Side-chain requirements of a minibinder against a bacterial glutathione S-transferase family protein

An arginine in a surface loop, offering both a long aliphatic stem and a charged, hydrogen-bonding tip, distinguished the site examined on this glutathione S-transferase family protein from Pseudomonadota. The binder was a 71-residue miniprotein. All structures were computer models, and all effects on binding were predicted from them rather than measured.

Target sequence: MILIGQFDSPFVRRVAVTLNHYHMPFTRNPLSIFRNAAEVQKINPLLRVPALILETGETLIDSHAIIDHLDEMAGPARALTPRHGPERRHVLQAVYLAAGMAEKVVQLFFERYNHPDKMLAKEWEKRLLSQITASLERLEHDCGTPWFFDNKLSQADVTAACMLMHMKLRVPECFPATKYPKLHAMALHCETLDAFANARPGADETVPSAKS

Starting binder sequence: GEEEEEEMEKQFEKEIEEDPEFWKEFYESLSGGESGKFYINFDDLPPEYQDAYRKLVKFPKHVAKLAAMME

This is the structural model for those sequences.
């Protein structure tokens, strides 16, 4: 399998961590949606990463759809997303909230880069900050110890940790540890796992991808 | 058991209070670097930082305490 995208994207990273956790070998093709836009668009018409090219030659797009496929390959005993019932919907709610929050973080980051002095940009920034803050408050309230759902590692941990580490990288002022200690501890705990260690962004991937 | 974990937790709090400069420096090292070395390799940390890390993730309520010491 070939994983398209760089690990500074938390959406790419959550796929890589999941592949590593399942011991599913893959090749990286670290295309950037900015530097390699034409090549990425041939793979994914939405010009987004991740994409996963299967051994069949099929291309999967969207990190949620990719994770769903990997869970099917792993089987219900190993899958990080529960197969059914309340546990499944609770994990998925944490996953989709964390992923949706990270989309707002990406929008905030580029809004600040492209339009730092416009009044309309500042009102949009306030909305994005409100959405990020409310999401963090809900995730912190719901987060257990040592993992998000107490003693059971799940896709909630993998996804939330990737999204939170990306937030620490891009907009650390939005995520103070004095306010969100459970989320910080859970993310730090995830970073001790081999699955995370083997999916760290390279030094050249952590530099902001500003347009020249 | 629970009594042993409570005693370890109290000892951890005492360790933080007895050497605040060590714990401040350790926690700063986890907060990400200015030069894009944000993601640290746990195995490359000095042994004393590896031990500190294991204690912090075991007793996460001290994360807020260490963060407050940075202010």

In the starting model, a binder loop carrying Phe38 and Tyr39 lay against target Met165 and that arginine, Arg200. The binder's third helix met target Leu188, and its fourth ran past target Pro181 and Ala185. Each mutant was made from, and compared with, the best design so far, termed the parent sequence.

Mutant 1. Binder Leu30, in the second helix, was changed to Phe, and loop residue Phe42 to Leu. The former had made a backbone hydrogen bond to target Lys168, while the latter had grazed target Arg200. Predicted affinity went down. The mutant could not be placed reliably on the target, and the effects of the two edits could not be separated.

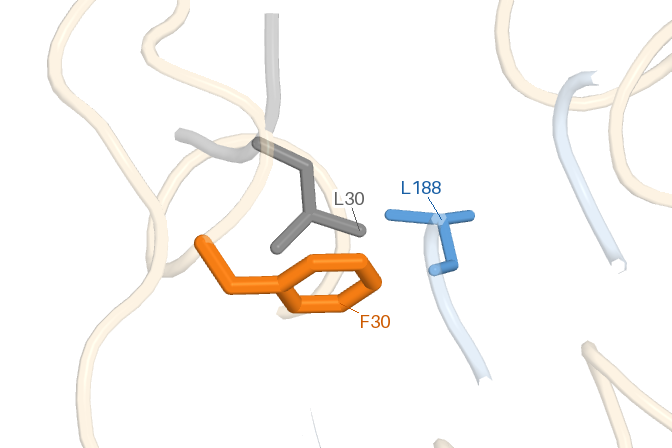
Leu30 to Phe beside target Leu188, with the old side chain in gray, the new one in orange and the target's residues in blue. In every panel, a dashed line is a polar contact in that particular model; the text goes by what most predictions agree on, which may be fewer bonds.

Mutant 2. Val57 to Thr was combined with Pro60 to Gln. Val57, in the third helix, had rested on target Leu188 and His189, and Pro60, in the fourth, on target Thr145 and Ala185. The pair seemed to diminish computed affinity. No dependable arrangement emerged, but both edits put polar groups where nonpolar side chains had packed, and burying either may have been costly.

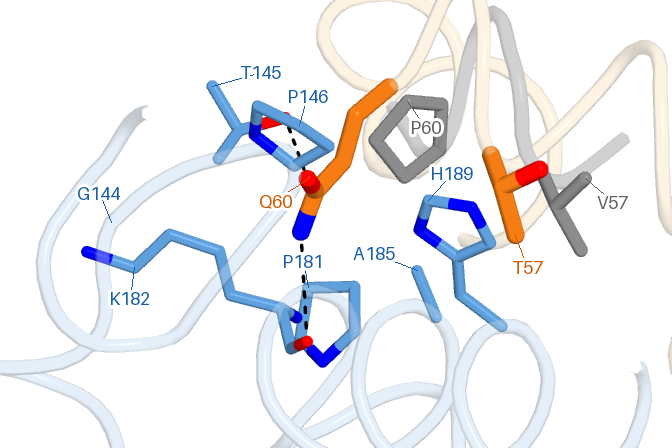
Val57 to Thr and Pro60 to Gln, with target Thr145, Pro181, Ala185 and His189.

Mutant 3. Tyr39 to Trp enlarged the binder loop residue that lay against target Arg13, Met165, Arg200 and Pro201. Modelled binding strength seemed lower than for the parent sequence. The position of the indole ring was uncertain, so the contacts offered no explanation.

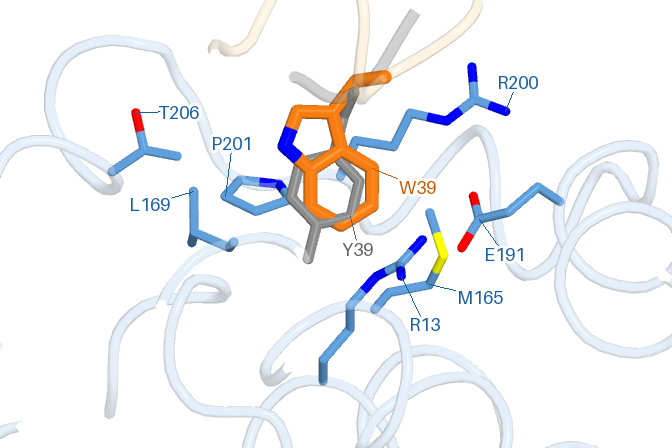
Tyr39 to Trp among target Arg13, Met165, Arg200 and Pro201.

Mutant 4. Phe42 to Tyr and Glu71 to Tyr altered binder residues that had only brushed target Arg200 and Thr178, respectively. When these edits were modelled, the complex was destabilized. Neither tyrosine could be located with confidence, and the responsible edit remained unidentified.

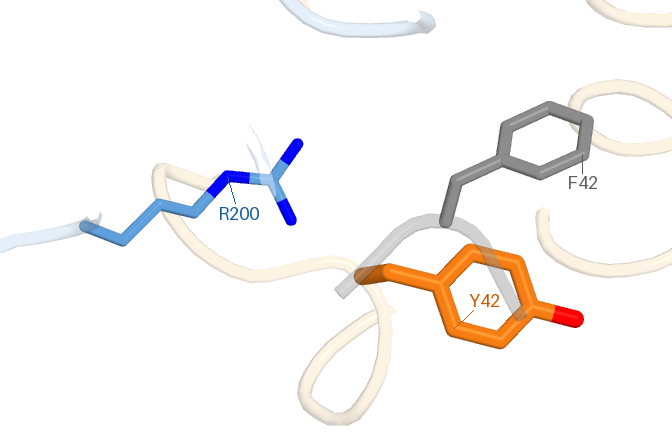
Phe42 to Tyr beside target Arg200.

Mutant 5. Ala68, a fourth-helix residue in marginal contact with target Thr178, was changed to Ile. With this edit in place, the target was predicted to be engaged worse than by the parent sequence. The model gave no trustworthy contacts, although a bulkier, beta-branched residue may have suited the helix less well than alanine.

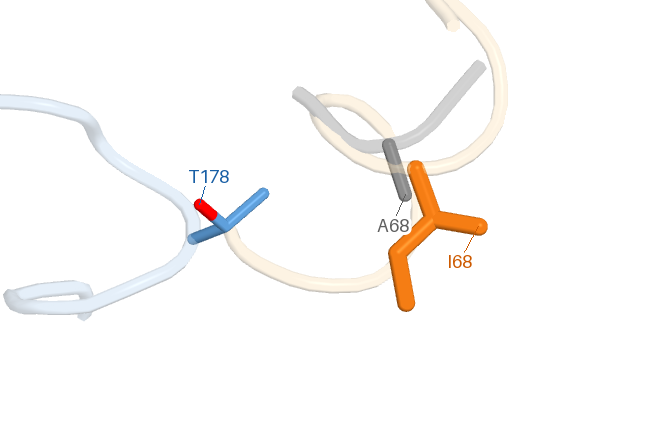
Ala68 to Ile beside target Thr178.

Mutant 6. Lys37 to Gln removed a positive charge from a binder loop position that had no persistent contact with the target. Predicted affinity went up, and this mutant became the parent sequence. Gln37 merely grazed target Ala203, but binder Asn41 now packed against target Arg200, and binder Pro60 against target Pro181. Less favorably, binder Ile40 lost its backbone hydrogen bond to Arg200, and binder Asp43 approached the similarly charged target Asp194. The benefit was probably indirect, perhaps reflecting a resettled loop or reduced repulsion near the target's arginines.

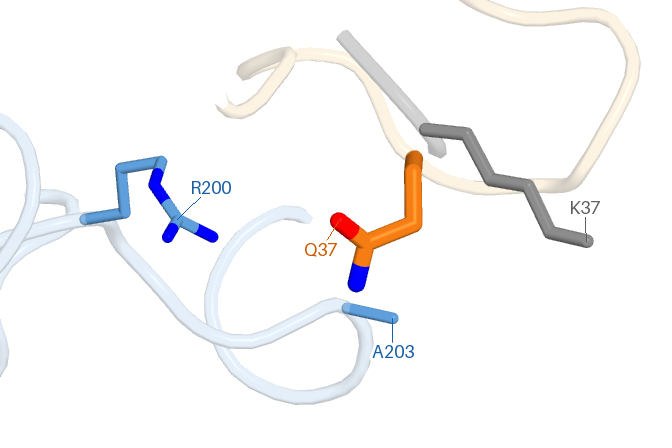
Lys37 to Gln near target Arg200 and Ala203.

Mutant 7. Asn41 to Ser shortened the binder residue now lying on target Arg200, and Ala64 to Ser added a hydroxyl where the fourth helix met target Pro181. Together they seemed to diminish computed affinity greatly. No reliable binding mode was found. Lost packing on the arginine, a polar group against the proline ring, or both could have been responsible.

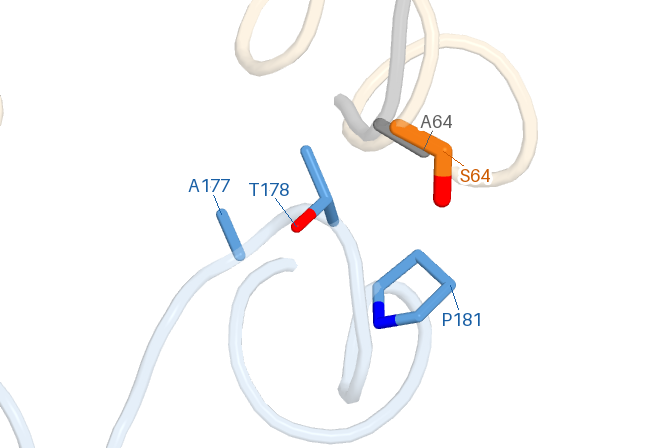
Ala64 to Ser, with target Ala177, Thr178 and Pro181.

Mutant 8. Tyr39 to Trp was made in the Gln37 background, where the tyrosine touched target Arg13, Met165, Arg200, Pro201 and Thr206. Predicted binding was weaker than for the parent sequence. As in mutant 3, the geometry was too uncertain to reveal why.

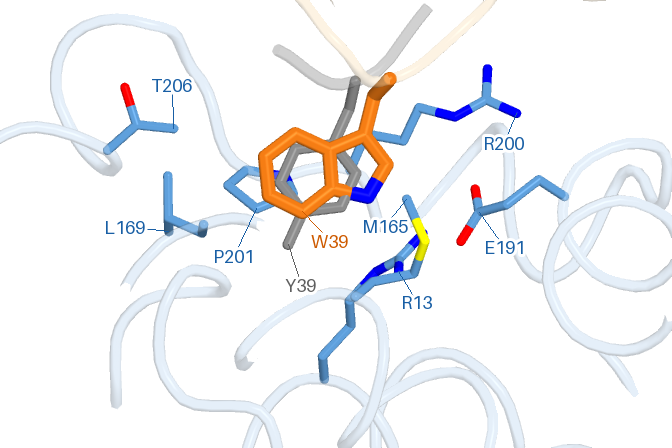
Tyr39 to Trp, with target Arg13, Met165, Arg200, Pro201 and Thr206.

Mutant 9. Leu30 to Ile moved the branch point of a binder side chain that only skimmed target Lys168 and Leu188. When it was modelled, the stability of the complex was essentially unaffected, and the parent sequence was retained. Ile30 made the same faint contacts, suggesting that this peripheral position scarcely distinguished the two isomers.

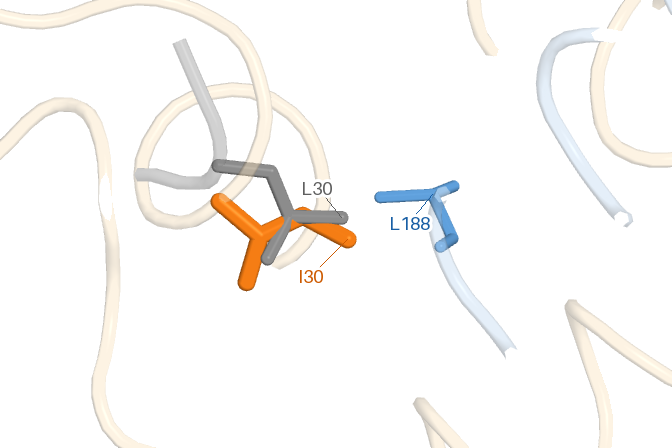
Leu30 to Ile beside target Leu188.

Mutant 10. Val63, which packed from the binder's fourth helix onto target Pro181 and Ala185, was changed to Leu. With leucine in place, the target was predicted to be engaged better, and the edit was carried forward alongside Gln37. Leu63 kept the contact with Ala185 and exchanged Pro181 for target His184. Its longer reach probably fitted this stretch of target helix more closely, and leucine's greater preference for helices may also have helped.

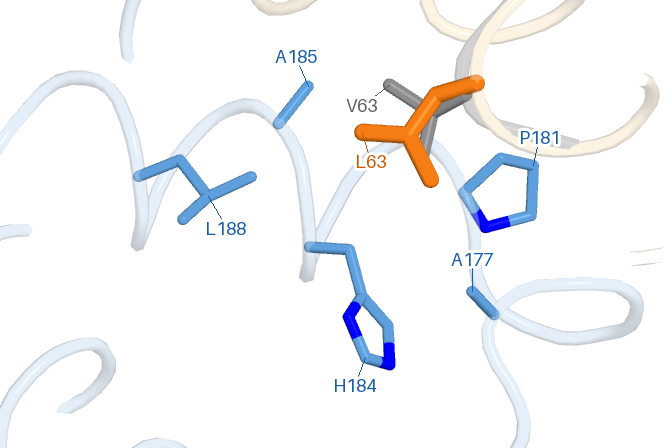
Val63 to Leu, with target Pro181, His184 and Ala185.

Mutant 11. Ala64 to Val enlarged the neighboring binder residue, whose methyl group sat against target Pro181. Predicted affinity fell sharply. No credible placement was obtained, but the close approach to the proline may have left no room for a branched side chain. A strict preference for alanine would also fit mutant 7, although serine was not tested alone.

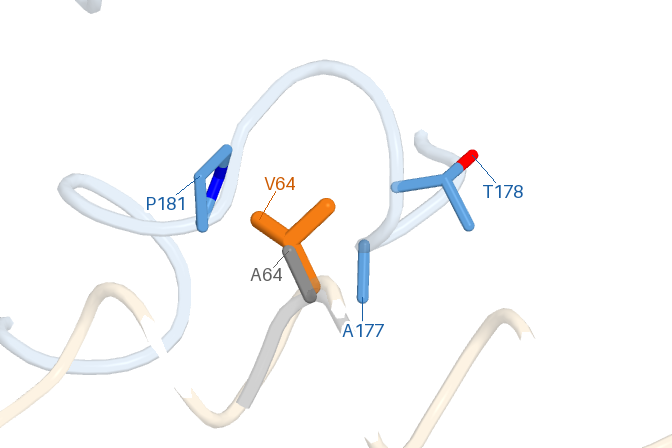
Ala64 to Val, superimposed on the pose of the parent sequence, with target Ala177, Thr178 and Pro181.

Mutant 12. Tyr39 to Arg substituted a flexible cation for the binder ring lying among target Arg13, Met165, Arg200, Pro201 and Thr206. The edit seemed to diminish modelled affinity severely. Arg39 retained only a glancing contact with Arg200. Loss of aromatic packing was the likely cause, possibly compounded by repulsion from the target's arginines.

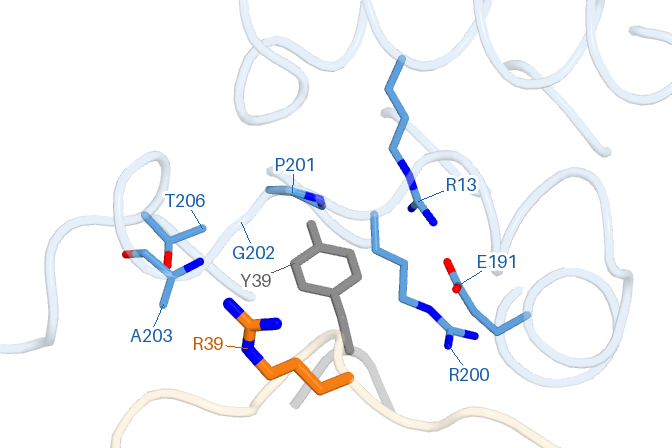
Tyr39 to Arg near target Arg13, Glu191, Arg200 and Pro201.

Mutant 13. Tyr27 to Phe removed the hydroxyl from a second-helix residue that lightly touched target Ala177. Computed binding strength seemed far lower than for the parent sequence. The mutant had no well-defined position on the target, and so slight an original contact did not explain so large a loss.

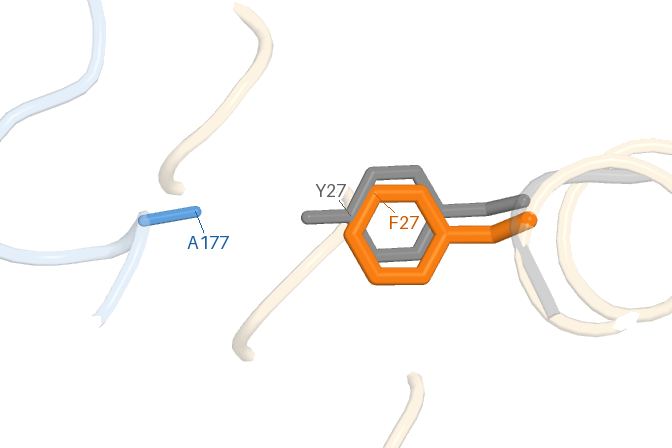
Tyr27 to Phe, superimposed on the pose of the parent sequence, beside target Ala177.

Mutant 14. Tyr39 to Val placed a small, branched side chain where the binder's ring had reached target Arg13, Met165, Arg200, Pro201 and Thr206. When this edit was modelled, the complex was strongly destabilized. Val39 packed against target Glu191 instead. Since a neutral replacement also fared badly, the position appeared to need a broad aromatic surface, which neither valine nor arginine supplied.

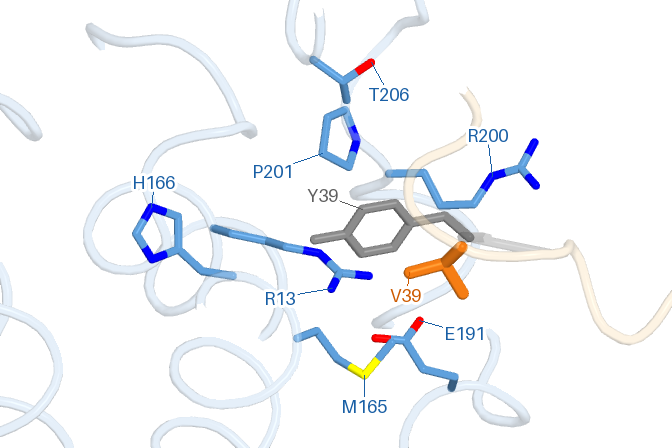
Tyr39 to Val, with target Arg13, Met165, Glu191 and Arg200.

Mutant 15. Val57 to Met lengthened the third-helix residue seated on target Leu188 and His189. With methionine in place, predicted engagement of the target was much worse than for the parent sequence. Its new contacts could not be established. Methionine is also nonpolar, so the compact shape of valine may have mattered as well as its hydrophobicity.

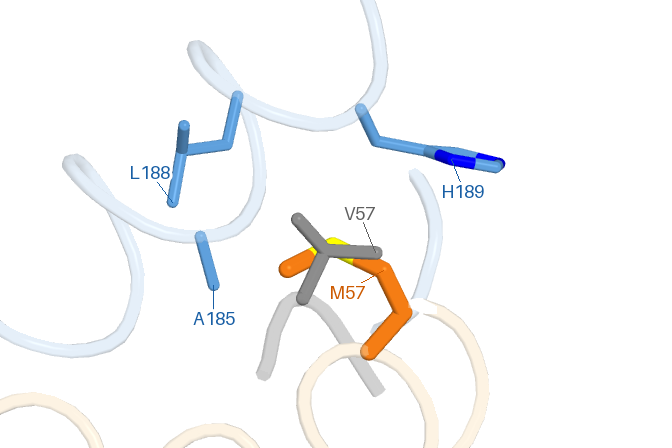
Val57 to Met, with target Ala185, Leu188 and His189.

Mutant 16. Gly36 to Asn and Phe42 to Gln were made together in the binder loop. Gly36 had been at the fringe of target Thr206, and Phe42 by now rested on target Thr192. Predicted affinity dropped steeply, and the bound arrangement was unresolved. The loop may have needed the backbone freedom of glycine, the packing of the phenyl ring, or both.

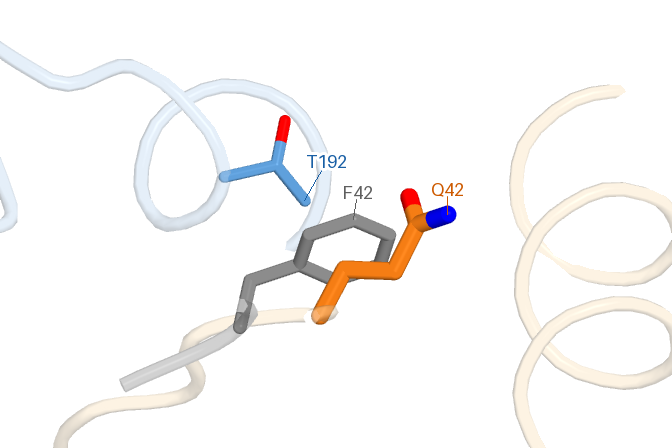
Phe42 to Gln beside target Thr192.

Mutant 17. Gln37 to Asn was paired with Tyr39 to Trp. The glutamine had just reached target Ala203, while the tyrosine lay against target Arg13, Met165, Arg200, Pro201 and Thr206. The combination seemed to enhance predicted affinity, and both edits entered the parent sequence. Asn37 made no lasting contact, Trp39 kept the tyrosine's partners except Thr206, and binder Leu30 regained its backbone hydrogen bond to target Lys168. Because tryptophan alone had been unfavorable in mutants 3 and 8, its effect appeared to depend on context. The shorter residue at 37, or the previously acquired Leu63, may have allowed the larger ring to settle, but no mutant isolated the cause.

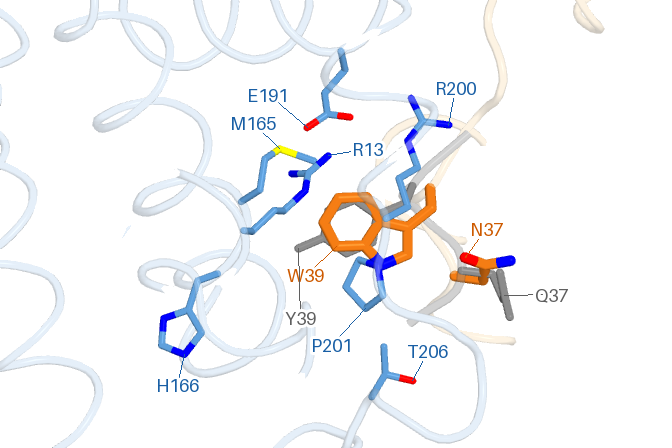
Gln37 to Asn and Tyr39 to Trp, with target Arg13, Met165, Arg200 and Pro201.

Mutant 18. Phe38 to Tyr added a hydroxyl to the binder ring that packed against target Met165, Lys168 and Leu169. Modelled binding strength seemed far lower than for the parent sequence. The binder shifted on the target, and Tyr38 retained only Leu169. This largely nonpolar patch probably could not accommodate the hydroxyl without displacing the ring.

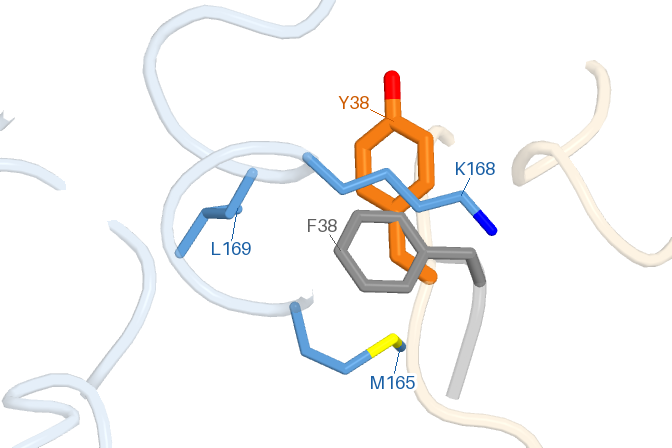
Phe38 to Tyr, with target Met165, Lys168 and Leu169.

The best design was mutant 17, which differed from the start by Lys37 to Asn, Tyr39 to Trp and Val63 to Leu. Its predicted binding was far better than that of the starting design, and its interface was modelled with confidence.

Final binder sequence: GEEEEEEMEKQFEKEIEEDPEFWKEFYESLSGGESGNFWINFDDLPPEYQDAYRKLVKFPKHLAKLAAMME

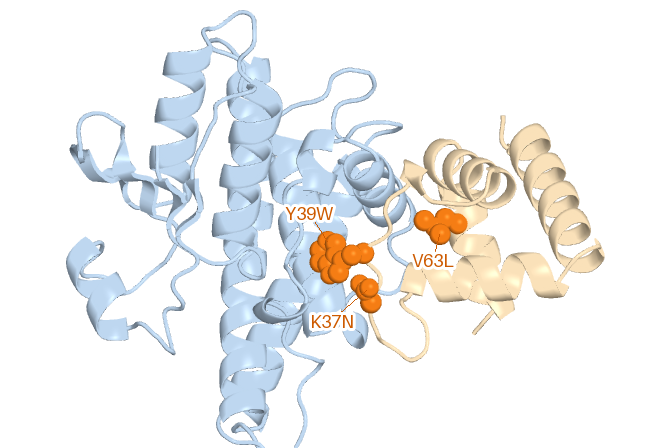
The whole final complex, with the target in pale blue, the binder in pale orange and the side chains that differ from the start as orange spheres.

Overall, the predictions favored a binder with an aromatic loop and closely fitted helices. In the loop, they favored phenylalanine at 38 against target Met165, Lys168 and Leu169, and a broad ring at 39 against target Arg13, Met165, Arg200 and Pro201. Tyrosine served there, while tryptophan succeeded only alongside Asn37 and Leu63. A neutral amide was preferred to lysine at 37. In the final model, binder Asn41 and the backbone at Ile40 hydrogen-bonded to target Arg200, and binder Phe42 covered target Thr192.

On the binder's helices, Tyr53, which was never varied, hydrogen-bonded to the backbone of target Leu188. Around it, the predictions favored nonpolar side chains of matched size: compact Val57 on target Leu188 and His189, Pro60 and small Ala64 on target Pro181, and the longer Leu63 on target His184 and Ala185. They argued against nonaromatic residues at binder position 39, adding a hydroxyl at 38 or removing one at 27, and extra bulk at 57, 64 or 68.